# Fitting a small helical binder to YhbY

A lysine flanked by two tyrosines stands out from a helix near the start of YhbY, a ribosome assembly RNA-binding protein from Spirochaetota. This is the site for a 63-residue minibinder of three helices. All structures and binding effects described here are computed predictions, not measurements.

Target sequence: MKLSAYQKKYLKSLSHAMKANTQIGKEGLSESLIQKIDKDLSDHELLKIKALESADLEIKETASLLAEKLNCTVIKVIGRTIVLFRENPLNEKDTFTACGAYGSKNLLHKTEA

Starting binder: GPSIEEKKQAIIDFARKAIEFLDNDGEEDEDDEEIKRFFRSLIRIAEEGSPESIRRIHRNIFQ

Predicted complex (target, then binder):
Amino acid sequence: MKLSAYQKKYLKSLSHAMKANTQIGKEGLSESLIQKIDKDLSDHELLKIKALESADLEIKETASLLAEKLNCTVIKVIGRTIVLFRENPLNEKDTFTACGAYGSKNLLHKTEA
Amino acid sequence: GPSIEEKKQAIIDFARKAIEFLDNDGEEDEDDEEIKRFFRSLIRIAEEGSPESIRRIHRNIFQ
Repeated sequence: MKLSAYQKKYLKSLSHAMKANTQIGKEGLSESLIQKIDKDLSDHELLKIKALESADLEIKETASLLAEKLNCTVIKVIGRTIVLFRENPLNEKDTFTACGAYGSKNLLHKTEA
Repeated sequence: GPSIEEKKQAIIDFARKAIEFLDNDGEEDEDDEEIKRFFRSLIRIAEEGSPESIRRIHRNIFQ
């Protein structure tokens, strides 16, 4: 994992304020859902996923599987919620998600002291 | 769609939730204060900024 403690704290604070973007339902973690999650990570970098009670899944194992398959970082797992992050350098400068809503990406990439 | 006032309030609520997370951390350090300053600047822009700035921030957060 290449995220600093500062970067994780920033991403966690963002994720706390977000609504879940994606749900895993009774059909579980299908290949089509994995492809949708991959696209959502590329578009938004930070993604909040809720596994519905009907999804018969082990949540921590599911988070690990997604991290491996999609080359992303698990920011947190709490209850049935998984928060994933994958930086996309091709996104526009002012795209909010993980890189700041209103300006430069400096907040995420602040050098550790 | 949402009015400019509804957009302002949505931005403020979002930033307040992020600040609350950091406050409930139980410890404050220089990193916490820097991150909170960012979110407080979003609140200030929502309250005092141009409609263009408010629409841009809202789009970036909620789209």

Mutations always refer to the binder, and each design is built on and compared with the best design so far.

## The first loop and helix 2

E28 sits in the binder's first loop, with no lasting target contact. Should E28->K make the binder bind worse?

Result: No, it is predicted to bind better, and the mutation is carried forward. K28 makes no lasting contact either, so contacts do not explain the gain.

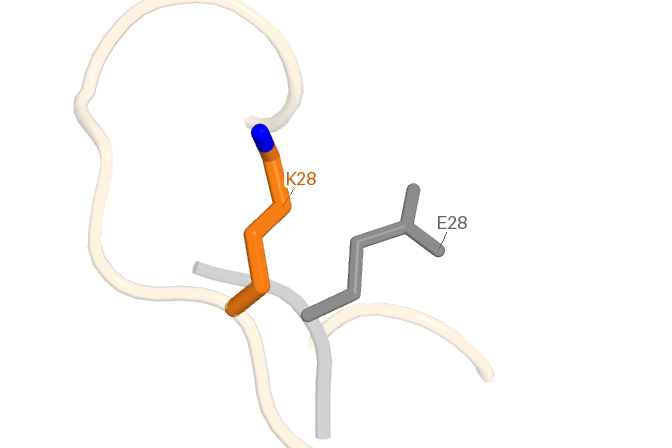
E28->K, with no target residue near enough to draw; close-ups show old side chains in gray, new ones in orange and target residues in blue. Each close-up shows one of several predicted models, with close polar atoms joined by dashes; the text goes by what most predictions agree on, which may be fewer bonds.

In binder helix 2, E34 rests on target Y6, and F38 on target Y10, F96 and L107. What do E34->G and F38->H do to binding?

Result: They impair predicted binding. G34 leaves Y6, while H38 keeps Y10 and F96 and hydrogen-bonds to Y10, but loses L107. Less nonpolar contact or a glycine-loosened helix could be responsible.

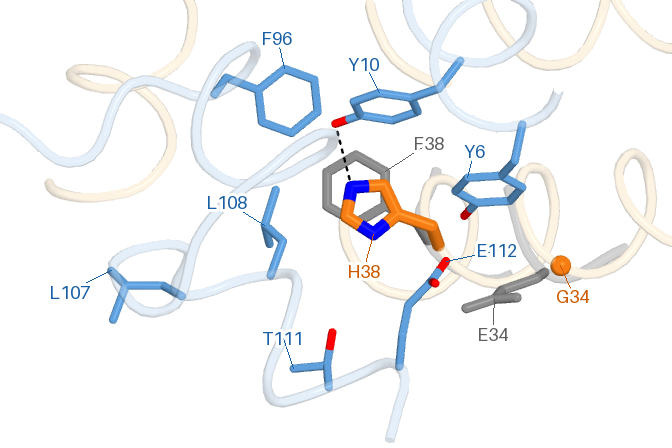
F38->H and E34->G near target Y6, Y10, F96 and L107.

Binder D29, in the loop, forms a salt bridge with target K9, and F39 in helix 2 lies against target L14. With D29->S and F39->L, how would the binder fare?

Result: Likely on par, so neither is kept. Both new residues only graze the target. The binder shifts, and its D25 and E27 backbone engage K9, which may compensate.

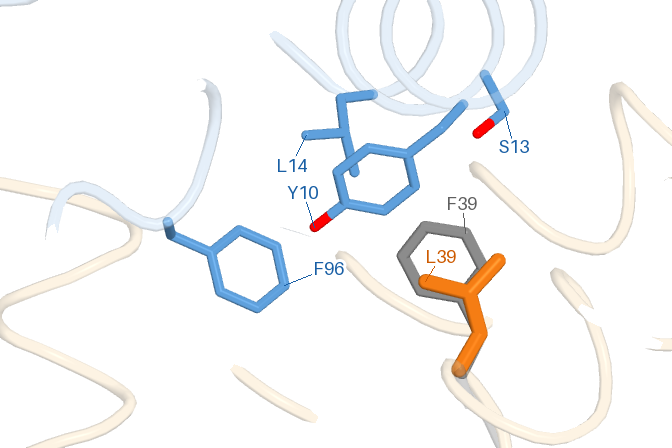
F39->L near target Y10, S13, L14 and F96.

## The face against the target's first helix

L22 in binder helix 1 nestles against target K9 and S13. How does L22->A affect recognition?

Result: Predicted recognition suffers greatly. The binder sits differently, with A22 just brushing target S13 and H16. Leucine's nonpolar bulk probably holds this helix in position.

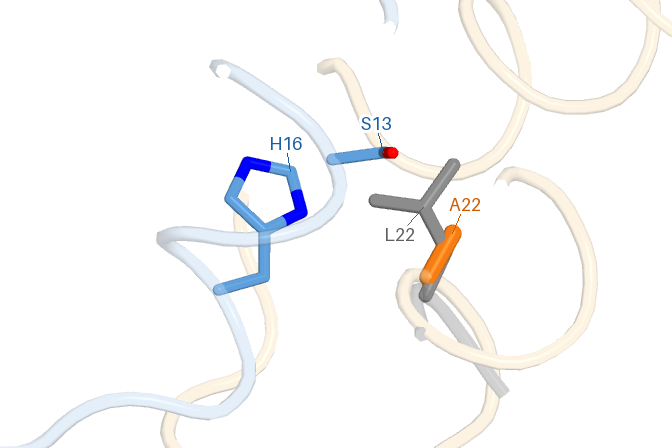
L22->A near target S13 and H16, with the old binder laid onto the new pose.

F21 in binder helix 1 covers target K12, S13 and H16, while binder D29 pairs with target K9. Do F21->Y and D29->S impair binding?

Result: No, predicted binding is left intact, though neither is kept. Y21 preserves the ring's contacts and also reaches K9, suggesting room for a hydroxyl. Binder D25 and E27 again take over from D29.

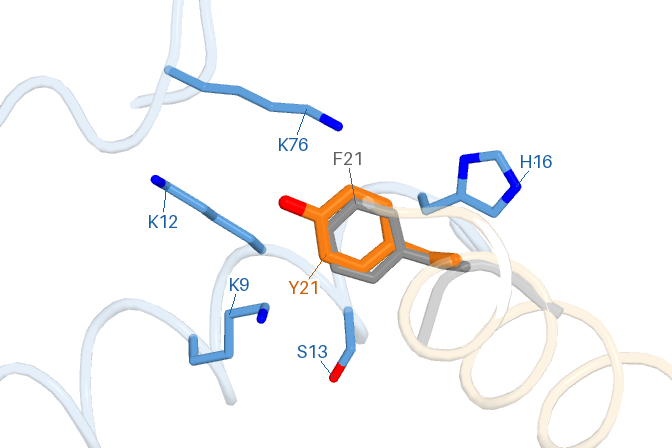
F21->Y near target K9, K12, S13 and H16.

R16 in binder helix 1 has no stable target contact, and binder F39 meets target L14. How do R16->N and F39->W affect the favourability of binding?

Result: It is predicted to go down. In a different pose, W39 lies on target K9 and Y10 and hydrogen-bonds to S13, while N16 stays clear. Tryptophan may be too bulky, but asparagine could also weaken its helix.

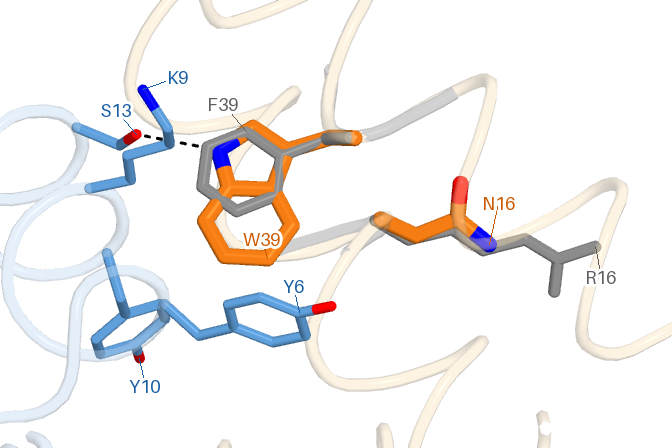
F39->W and R16->N with target Y6, K9, Y10 and S13, the old binder laid onto the new pose.

I35 in binder helix 2 fits among target Y6, K9 and Y10, while R56 in helix 3 has no firm contact. Should I35->T with R56->M bind worse?

Result: Yes, it is expected to. The binder repositions, T35 only skims target K9, K12 and S13, and M56 gains nothing. Small, polar threonine plausibly suits the tyrosines poorly, though it is not tested alone.

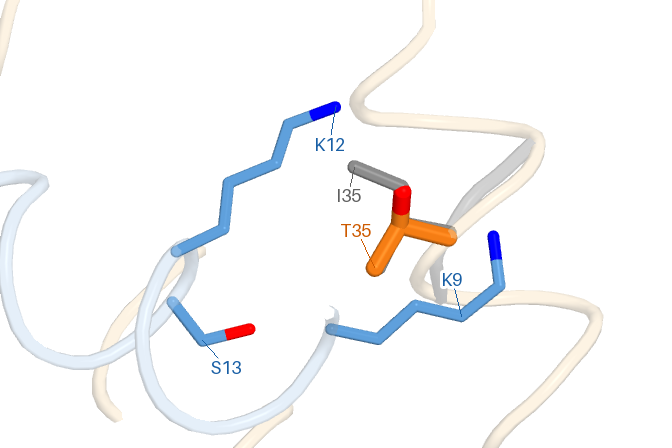
I35->T near target K9, K12 and S13, with the old binder laid onto the new pose.

In binder helix 1, K17 touches target A17 and A18 touches target S13. Binder F38 contacts target Y10, F96 and L107, and S53 in helix 3 has no steady partner. What do K17->Y, A18->G, F38->N and S53->Q do?

Result: They severely impair predicted binding, and no reliable pose emerges. Removing a ring and putting glycine in a helix are both possible causes, but the mutations cannot be separated.

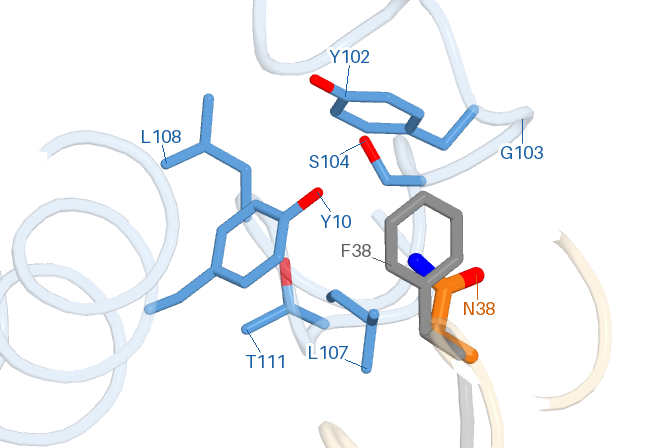
F38->N near target Y10, Y102, L107 and L108.

## The nonpolar patch around target L14 and F96

A15 in binder helix 1 makes no lasting contact, and binder D29 still pairs with target K9. With A15->F and D29->S, how would the binder fare?

Result: Likely better, and both are carried forward. The pose shifts, F15 grazes target L14, and binder F39 gains target Y10. Binder D25 and E27 engage K9 as S29 recedes. Earlier designs with S29 are neutral, which hints at a role for F15 without isolating it.

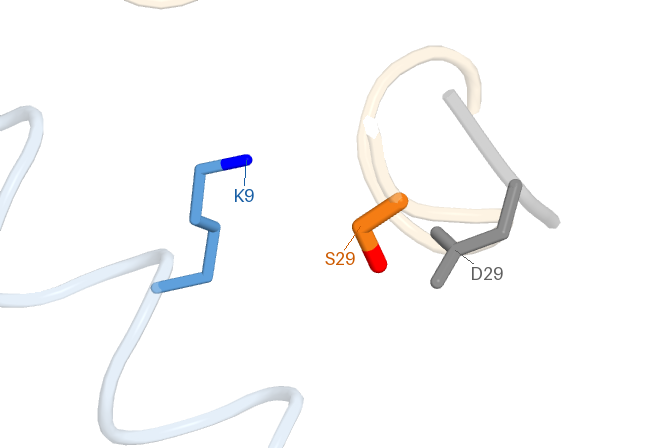
D29->S beside target K9.

Binder F38 now contacts target Y10 and L107, and F39 contacts target Y10, S13 and L14. In binder helix 3, I57 rests on target F96 and N60 hydrogen-bonds to the backbone of target D94. How do F38->H, F39->L, I57->L and N60->D affect recognition?

Result: Predicted recognition improves, and all four are kept. H38 moves to target L108, L39 keeps Y10, L57 keeps F96, and D60 loses the hydrogen bond. Binder F15 settles onto target L14 and F96, and binder A18 reaches L14. This repacking may outweigh the losses, which include a backbone hydrogen bond between binder Q63 and target H44. No single mutation can be credited.

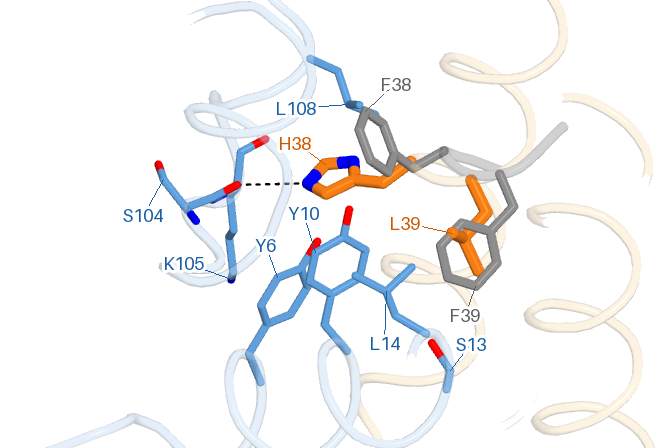
F38->H and F39->L near target Y10, S13, L14 and L108.

## The edges of the interface

In binder helix 1, E20 has no steady partner and F21 covers target K12, S13 and H16. Do E20->D and F21->Y impair binding?

Result: No, computed binding holds about level, and neither is kept. Despite a shift in pose, Y21 covers the same residues and D20 stays clear. Either ring seems to serve.

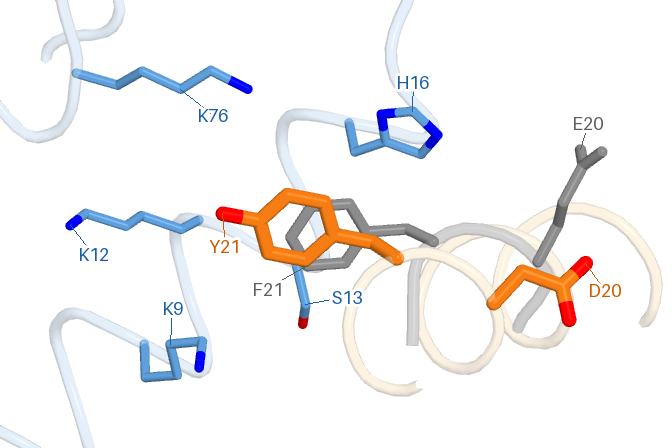
F21->Y and E20->D with target K9, K12, S13 and H16.

Binder E34 leans on target Y6. How does E34->G alone affect the favourability of binding?

Result: It is essentially unaffected in the prediction, and E34 stays. G34 scarcely reaches Y6, while binder H38 gains target L107. This hints that F38->H caused the earlier loss when the two were paired, although the surrounding binder has since changed.

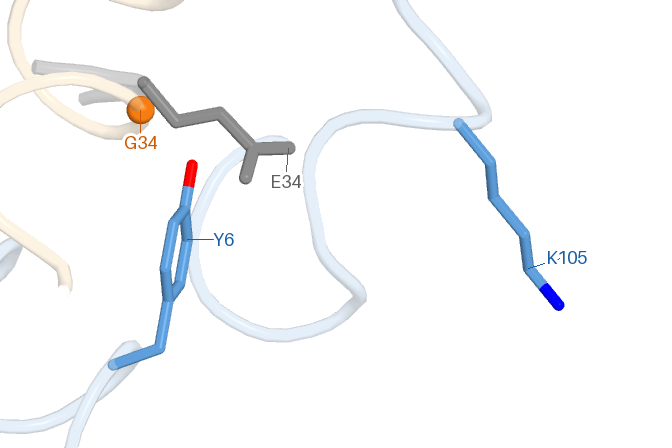
E34->G near target Y6 and K105.

Further along binder helix 2 from E34 and its contact with target Y6, R37 has no lasting partner. Should E34->G with R37->E bind worse?

Result: No, it should bind about the same, and neither is kept. G34 again skims Y6. E37 stays off the target, probably why reversing its charge matters little.

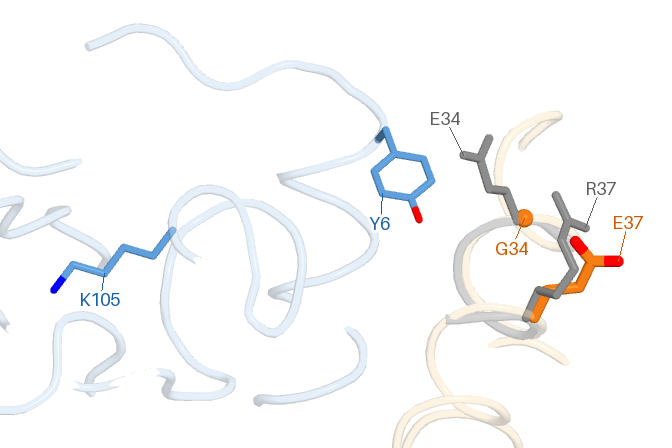
E34->G and R37->E with target Y6 and K105.

E47, also in binder helix 2, makes no steady target contact. What does E47->K do?

Result: It leaves predicted binding about unchanged and is not kept. K47 finds no partner either, so added positive charge does not seem to help everywhere.

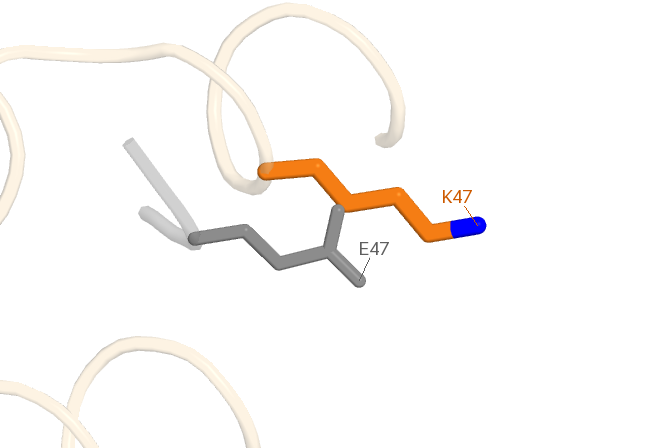
E47->K, with no target residue near enough to draw.

## Side chains facing the target's helices and loops

H38 in binder helix 2 lies against target L108. With H38->F, how would the binder fare?

Result: Likely far worse, with no trustworthy pose to inspect. Phenylalanine is accommodated here in earlier designs, so the repacked interface may no longer suit its larger, less polar ring.

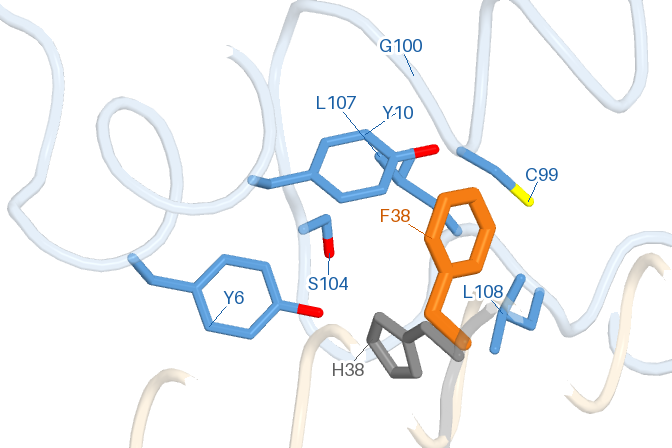
H38->F near target Y10, C99, L107 and L108, with the variant laid onto the earlier design's pose.

In binder helix 1, F14 contacts target L14, A17 and M18, and F21 covers target K12, S13 and H16. Binder D31 in helix 2 rests on target Y6 and hydrogen-bonds to its backbone, while the terminal Q63 hydrogen-bonds to target H44. How do F14->M, F21->H, D31->Y and Q63->S affect recognition?

Result: Predicted recognition suffers badly. M14 keeps only target A17, H21 loses K12, and S63 hardly reaches H44. Y31 lies on target A5 and Y6 without the hydrogen bond. Binder I61 gains target Y102, but binder F15 leaves F96. The losses may add up, and none is isolated.

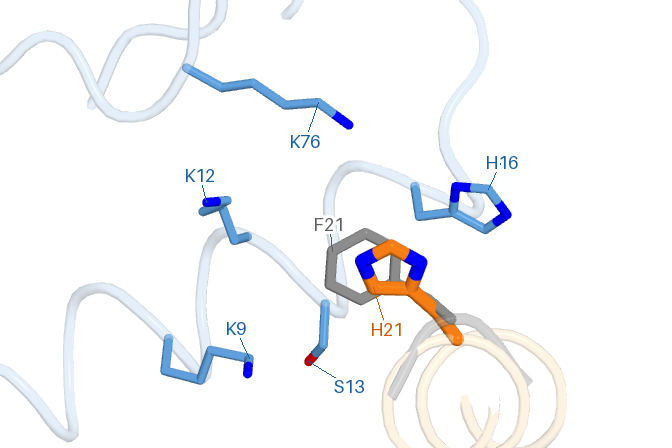
F21->H near target K9, K12, S13 and H16.

## What the target favors

The best design carries A15->F, E28->K, D29->S, F38->H, F39->L, I57->L and N60->D. It is predicted to bind far better than the start, with a confidently modelled interface.

Final binder: GPSIEEKKQAIIDFFRKAIEFLDNDGEKSEDDEEIKRHLRSLIRIAEEGSPESIRRLHRDIFQ

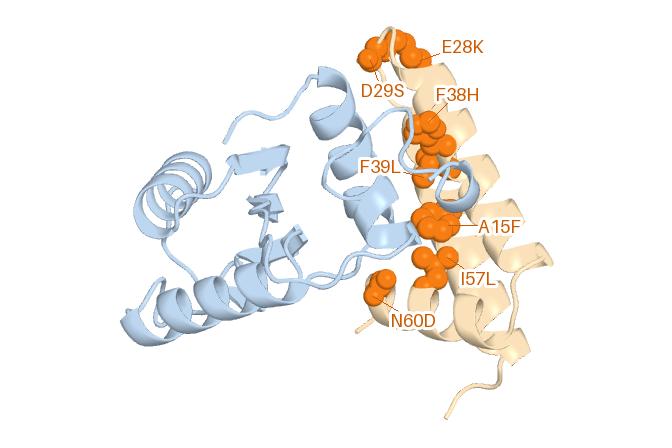
The final complex, with the target pale blue, the binder pale orange and side chains that differ from the start as orange spheres.

The predictions favor nonpolar cover along the target's first helix. Binder L22 lies against target K9 and S13, with the clearest evidence that bulk matters. Binder I35 fits among target Y6, K9 and Y10, and phenylalanine or tyrosine serves at binder position 21. Binder F14 and F15 cover target L14, while F15, L57 and I61 gather around target F96.

Target K9 draws acidic partners, here binder D25 and D32, and D29 appears dispensable. Binder D31 and Q63 supply hydrogen bonds at the edges, and lysine is favored at binder position 28 for reasons the contacts do not show. Binder positions 34, 37 and 47 tolerate the changes tried in the final setting.

The predictions argue against alanine at binder position 22 and, less firmly, threonine at 35 or tryptophan at 39. Position 38 appears to depend on its neighbours: in the final interface, histidine is strongly favored over phenylalanine.